Side-chain swaps in a minibinder against KhpA

The site on the bacterial RNA-binding protein KhpA poses a problem of mixed chemistry: its helices present aliphatic and aromatic side chains alongside polar and charged ones. A binder must cover the nonpolar surface without stranding those polar groups away from water.

Target sequence: MFSPMTPKDFLSFIINALVSHEADVIIEQREDELGTLLTLKVNTQDMGTIIGKEGKTINAIRTVLRVYGSKMDARVNLKVIED

Starting design, a helical minibinder of 75 residues: DDEDEFEEILEEFMDFLEVILDEFKDVIRERFDGGDDDEEEREIIYKKLKRIMKLMMMIFELFEFVVDKLLEESE

This is the structural model for those sequences.
């Protein structure tokens, strides 16, 4: 079916499916006492796509990541970097 | 509360699926609007379609996990 993925790989897969400027996507994964933190930076022209109307898209992405983390016994949090 | 959490998760999964399906429609539209012999464009569209299909499969697997957890708790 498909192989296990790291949180970073899964988020990258999601983001690359949505953006027009894949080369500008930067994802970092860091582990700390609160769990796994993913930071995401995208081309400014893709920011609206990632956020969606009234934040609907980014909220959905956060929830999908939370469920993925629960399946993998990890807490996964997402921070979108603007600027 | 577990019931409120499940409903929130379901709603967000439905929202995400809507986003993914809209993207799928856009990629299909690109295929019809693309040049006839532009192999590079065709490869990009093919790559996008395969990624979207795999993402949908992964989303359904995550939803199955949520449903399994719900059913496990109700036993």
């Amino acid at each position: 079916m498909f192989s296990p993925m790291t949180p970073k790989d899964f988020l990258s897969f999601i983001i690359n499916a949505l953006v027009s400027h894949e080369a500008d996507v930067i994802i970092e994964q860091r582990e700390d006492e609160l769990g796994t933190l993913l930071t995401l930076k995208v081309n400014t022209q893709d920011m609206g796509t990632i956020i969606g109307k009234e934040g609907k898209t980014i909220n959905a992405i956060r929830t999908v990541l939370r469920v993925y983390g629960s399946k993998m016994d990890a807490r996964v949090n997402l921070k979108v970097i603007e600027d | 509360d577990d019931e409120d959490e499940f409903e929130e998760i379901l709603e967000e999964f439905m929202d995400f699926l809507e986003v993914i399906l809209d993207e799928f429609k856009d990629v299909i539209r690109e295929r019809f609007d693309g040049g006839d012999d532009d192999e590079e464009e065709r490869e990009i569209i093919y790559k996008k379609l395969k990624r979207i299909m795999k993402l949908m499969m992964m989303i359904f697997e995550l939803f199955e996990f949520v449903v399994d957890k719900l059913l496990e708790e109700s036993e």

The structures here are computed, and every statement about binding is inferred from them without any measurement. Each variant is built on, and compared with, the best design so far.

The first variant is I9T+F13V+F65W. On binder helix 1, Ile9 touches target Val67 and Phe13 covers target Thr63, Val64 and Val67; on helix 2, Phe65 meets target Ser70 and Lys71. Predicted affinity is much lower. Thr9 and Trp65 keep their partners, but Val13 makes no lasting contact, suggesting that valine is too short to replace the ring.

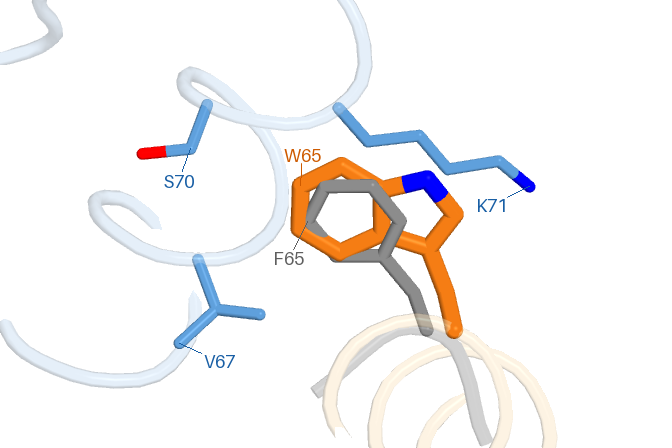
F65W near target Val67, Ser70 and Lys71, with the old side chain gray, the new one orange and target residues blue. These views use one predicted model apiece and draw its polar contacts as dashes; the discussion ignores those that don't recur across predictions.

I9T+F16L+E23L again alters Ile9, along with Phe16, which lies against target Ile14, Ala60, Ile61 and Val64, and Glu23, which grazes target Ala17. Predicted affinity is about the same, and the starting design stays. Thr9 loosens, Leu16 retains only target Val64, and Leu23 reaches target Leu18, so losses and gains may cancel.

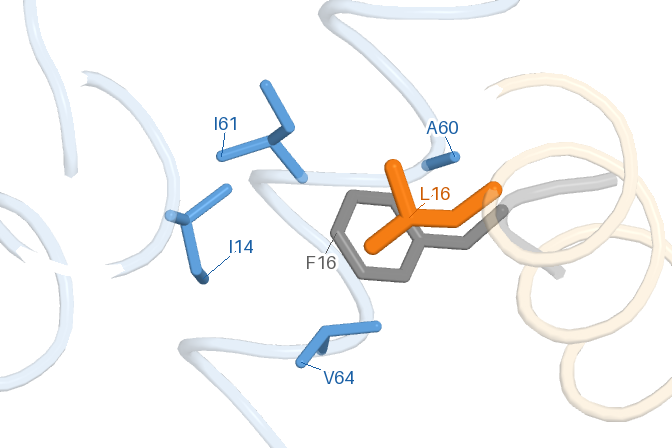
F16L beside target Ile14, Ala60, Ile61 and Val64.

In V19E+M57Q+E61H, the outgoing Val19 touches target Thr57, Met57 touches target Met1, and Glu61 meets target Phe2 and forms a salt bridge with target Lys71. The result is far lower predicted affinity. The binder cannot be placed reliably, so contacts offer no explanation, although trading nonpolar side chains for polar ones could contribute.

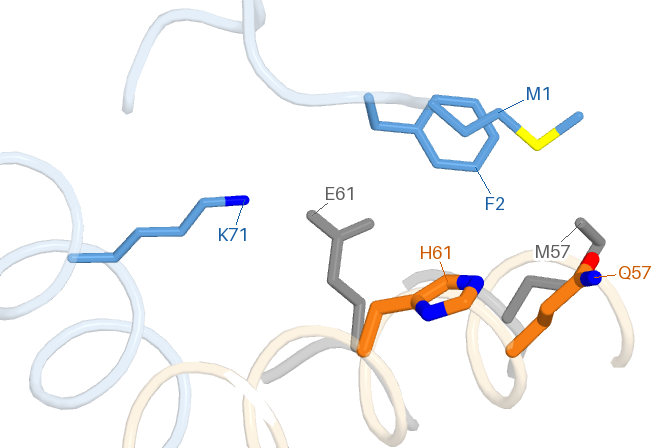
E61H and M57Q with target Met1, Phe2 and Lys71.

E12Q+F16L+F65W combines the earlier swaps of Phe16 and Phe65 with one at Glu12, which rests on target Ala60 and Thr63 and hydrogen-bonds to the Ala60 backbone. Predicted affinity is higher, and this becomes the best design so far. Gln12 keeps those interactions, Leu16 touches target Ile14 and Val64, and Trp65 spans target Val67, Ser70 and Lys71. A neutral amide may be easier to bury than a carboxylate, and the indole offers more surface, but no swap is tested alone.

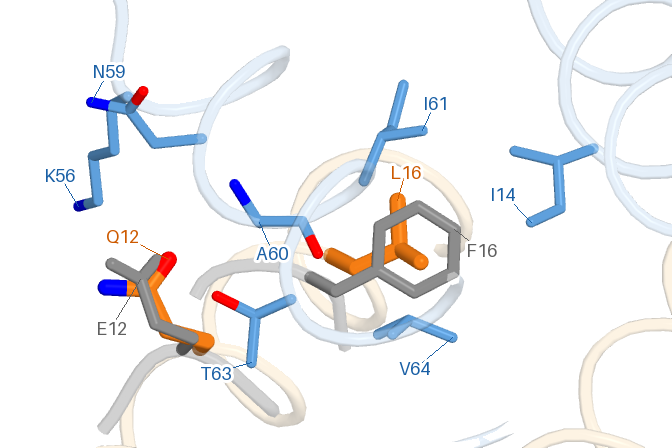
E12Q and F16L with target Ile14, Ala60, Thr63 and Val64.

On this new background, F13I+V19A+I28A changes the binder's Phe13, on target Val64 and Val67, its Val19, on target Leu18 and Thr57, and its Ile28, which has no stable target partner. The variant has lower predicted affinity. Ile13 and Ala19 only skim the target, consistent with smaller side chains leaving nonpolar surface uncovered.

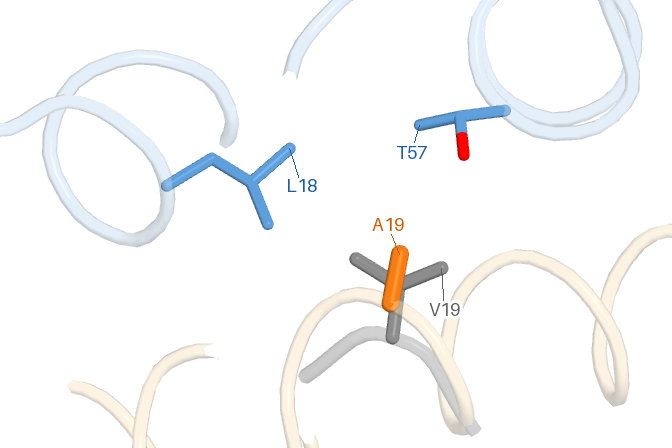
V19A next to target Leu18 and Thr57.

Q12H+W65D+V66M replaces the glutamine bonded to target Ala60, the tryptophan over target Val67, Ser70 and Lys71, and a valine that brushes Val67. Predicted affinity comes out lower. His12 hydrogen-bonds to target Thr63 instead, Asp65 pairs with target Lys71, and Met66 reaches target Val67. These gains may not repay the lost backbone bond and ring packing, whose separate costs are unknown.

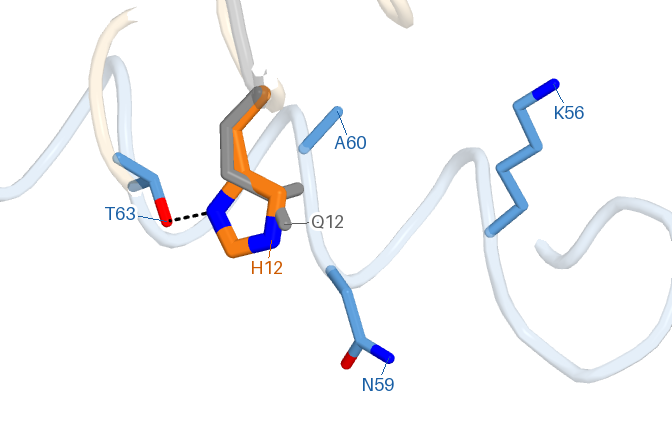
Q12H among target Lys56, Asn59, Ala60 and Thr63.

F13M+L16F+I52S alters the binder's Phe13 and Leu16, which share target Val64, and Ile52, at the edge of target Ala17. Much lower predicted affinity follows. Phe16 regains its original contacts, but Met13 touches only target Val67, and binder Gln12 loses its hold on target Ala60. A ring at position 16 apparently cannot stand in for one at 13 in this combination.

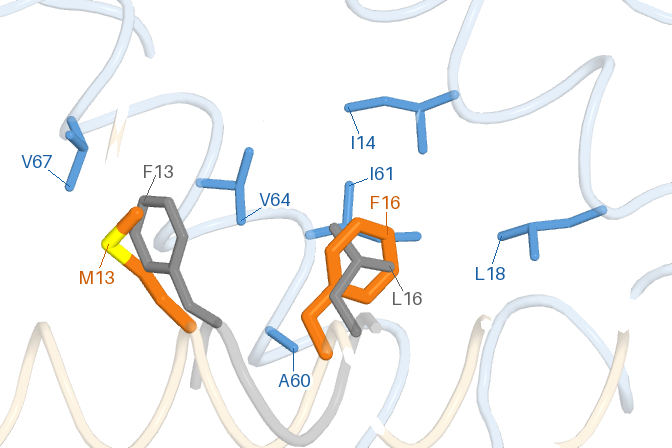
L16F and F13M with target Ile14, Ala60, Ile61, Val64 and Val67.

Q12E+E18R+L62F reverts Gln12, beside target Ala60, reverses the charge of the unengaged Glu18, and enlarges Leu62, which nestles among target Phe10, Val67, Tyr68 and Lys71. Predicted affinity is far lower, and no dependable arrangement of the complex emerges. Crowding by Phe62 is plausible, but there are no contacts to check this against.

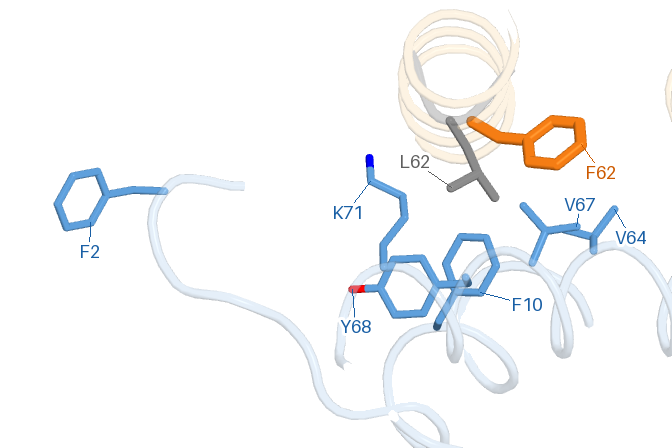
L62F with target Phe10, Val67, Tyr68 and Lys71.

E18R+M58A+L62M revisits Glu18 and Leu62 and shortens Met58, which contacts target Met5, Phe10 and Phe13. Here too, predicted affinity is much lower. Arg18 stays unengaged, Ala58 touches only target Phe2, and Met62 gains target Val64 while losing Lys71. Altered packing along helix 2 may be responsible, though this variant cannot assign the loss to one swap.

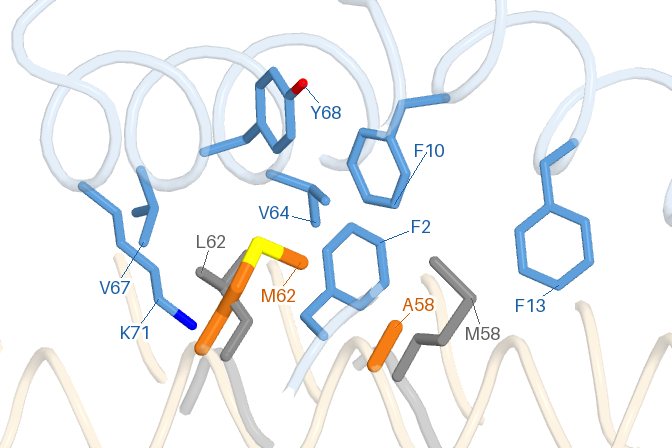
L62M and M58A with target Phe2, Phe10, Phe13, Val64 and Tyr68.

In E18W+E23I+E61L, Glu18 starts without a steady partner, Glu23 lightly touches target Ala17 and Leu18, and Glu61 hydrogen-bonds to the backbone of target Met1. Predicted affinity is essentially unchanged, and the swaps are not kept. Ile23 meets target Leu18 as binder Val19 loses it, Leu61 moves to target Phe2, and Trp18 finds no partner. Contacts seem to be exchanged with little net gain.

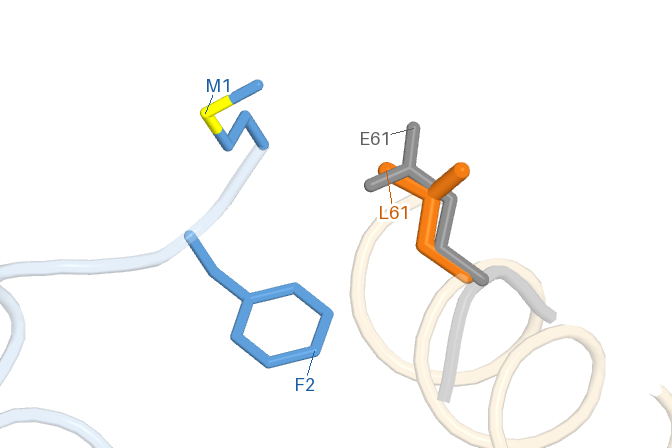
E61L beside target Met1 and Phe2.

F13M+D15N+L62I changes the binder's Phe13 and Leu62, both on target Val67, and Asp15, which just reaches target Lys56 and Ala60. This combination lowers predicted affinity. Asn15 settles against target Lys56, but Met13 keeps only target Val64 and Ile62 loses target Lys71. Both nonpolar replacements probably fit less fully than the originals.

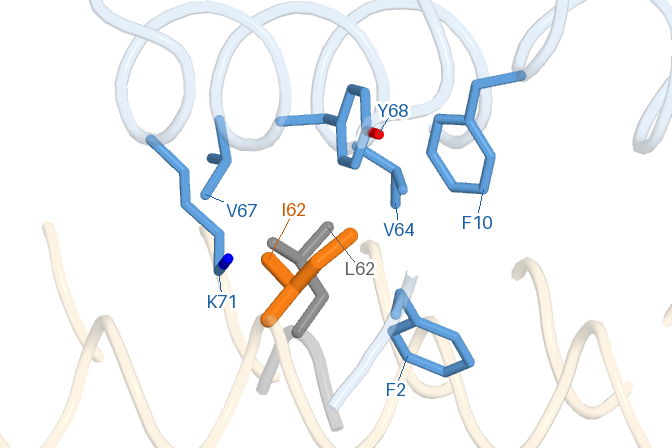
L62I among target Phe10, Val67, Tyr68 and Lys71.

R51H+K54V+W65E replaces Arg51 and Lys54, both against target Phe13, and Trp65, over target Val67, Ser70 and Lys71. Arg51 also bonds to the backbone of target Asn16 and pairs with target Glu22. Little changes in predicted affinity, so the best design so far stands. His51 and Val54 still cover target Phe13, Glu65 forms a salt bridge with target Lys71, and binder Lys48 gains hydrogen bonds to the target backbone, perhaps offsetting what is lost.

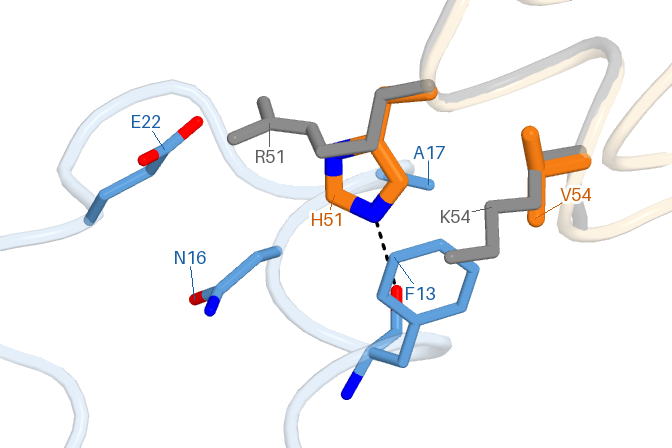
R51H and K54V with target Phe13, Asn16, Ala17 and Glu22.

Q12I+F13I+E23N acts on helix 1, where Gln12 bonds to target Ala60, Phe13 covers target Val64 and Val67, and Glu23 grazes target Ala17 and Leu18. Predicted affinity is sharply lower. Ile12 still packs, but its side chain cannot hydrogen-bond, and Ile13 hardly reaches target Val64. New bonds from Asn23 to the backbone of target Ala17 and Leu18 appear insufficient to compensate.

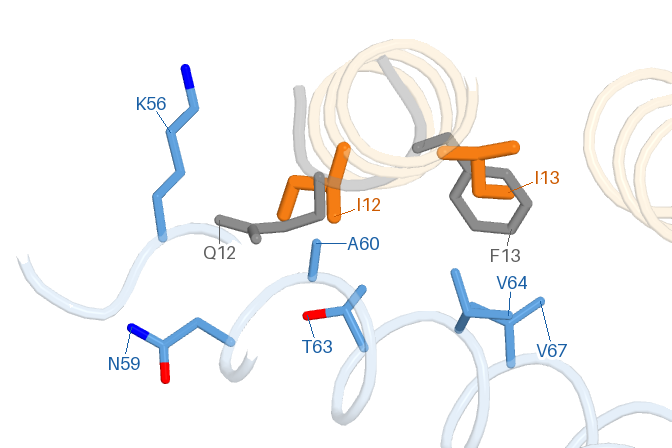
Q12I and F13I with target Ala60, Thr63, Val64 and Val67.

D15R+E23Q+E61D changes acidic residues at the margins: Asp15 near target Lys56, Glu23 near target Leu18, and Glu61 on target Met1. Predicted affinity holds roughly level, and the variant is set aside. Arg15 lies against target Lys56 and Ala60, Gln23 bonds to the target's Leu18 backbone, and Asp61 disengages. Repulsion between Arg15 and Lys56 may help cancel the added contact.

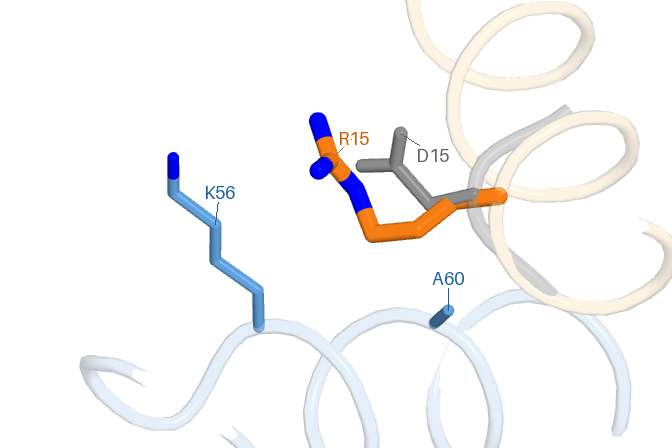
D15R near target Lys56 and Ala60.

E11R+D15N+M58A replaces Glu11, which lacks a steady target contact, Asp15, close to target Lys56, and Met58, on target Met5, Phe10 and Phe13. Higher predicted affinity makes this the best design so far. Asn15 rests on target Lys56, Arg11 remains unengaged, and Ala58 only brushes target Phe10 and Phe13. The contacts do not readily explain the gain. They do suggest that Met58 is dispensable, and that the earlier loss with M58A owes more to L62M or E18R.

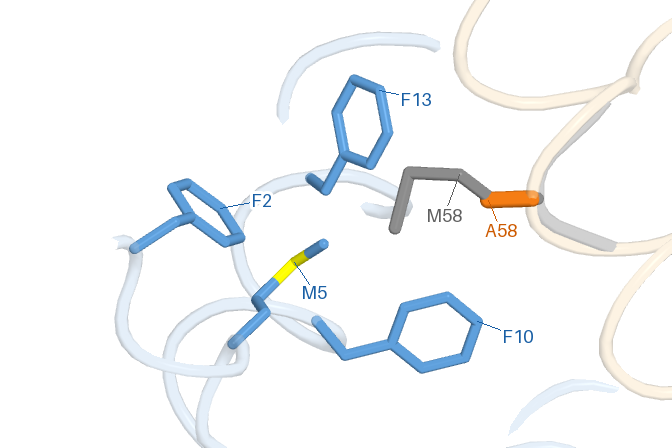
M58A with target Phe2, Met5, Phe10 and Phe13.

Built on that design, R51Q+I52R+V66A changes Arg51, which touches target Phe13 and pairs with target Glu22, plus Ile52 and Val66, which skim target Ala17 and Val67 respectively. Predicted affinity ends up much lower. Gln51 loses the salt bridge and most of its contact with target Phe13, while Arg52 bonds to the target's Ala17 backbone and Ala66 stays marginal. Since the histidine variant tolerates losing that bridge, reduced packing at 51 or the accompanying swaps may matter more.

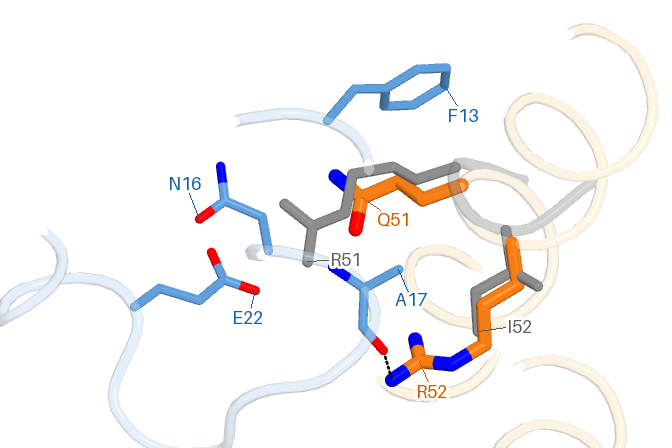
R51Q and I52R with target Phe13, Asn16, Ala17 and Glu22.

The best design overall carries E11R+E12Q+D15N+F16L+M58A+F65W. It has higher predicted affinity than the start and a confidently modelled interface.

Final sequence: DDEDEFEEILRQFMNLLEVILDEFKDVIRERFDGGDDDEEEREIIYKKLKRIMKLMMAIFELFEWVVDKLLEESE

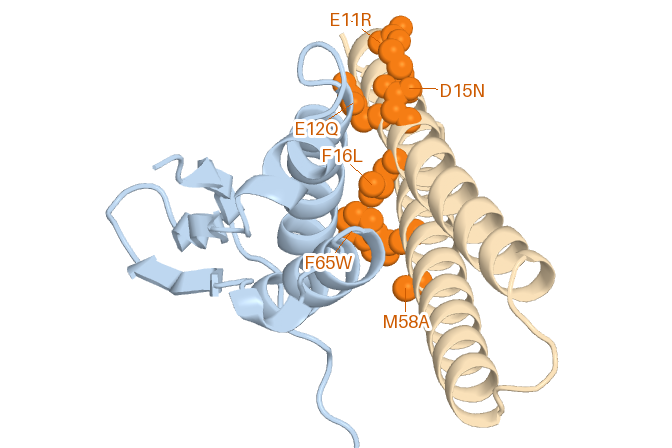
The final complex, with the target pale blue, the binder pale orange and side chains that differ from the start as orange spheres.

Against KhpA, the predictions favor a closely fitted nonpolar center: phenylalanine at binder position 13 over target Val64 and Val67, and leucine at 62 among target Phe10, Val67 and Tyr68. Every variant replacing either has lower predicted affinity, although each also carries other swaps. Binder Ile9, Leu16, Val19 and the untested Leu55 extend this surface, while position 58 can be small.

Around the center, the favored design has neutral amides at 12 and 15, facing target Ala60 and Lys56, and a side chain at 51 that covers target Phe13, as arginine or histidine does. Tryptophan suits position 65 but appears replaceable, and added contacts at 23 bring no evident benefit. The predictions argue against replacing the ring at 13 with a nonaromatic side chain, reshaping Leu62, or giving up the hydrogen bond from position 12 to the target backbone.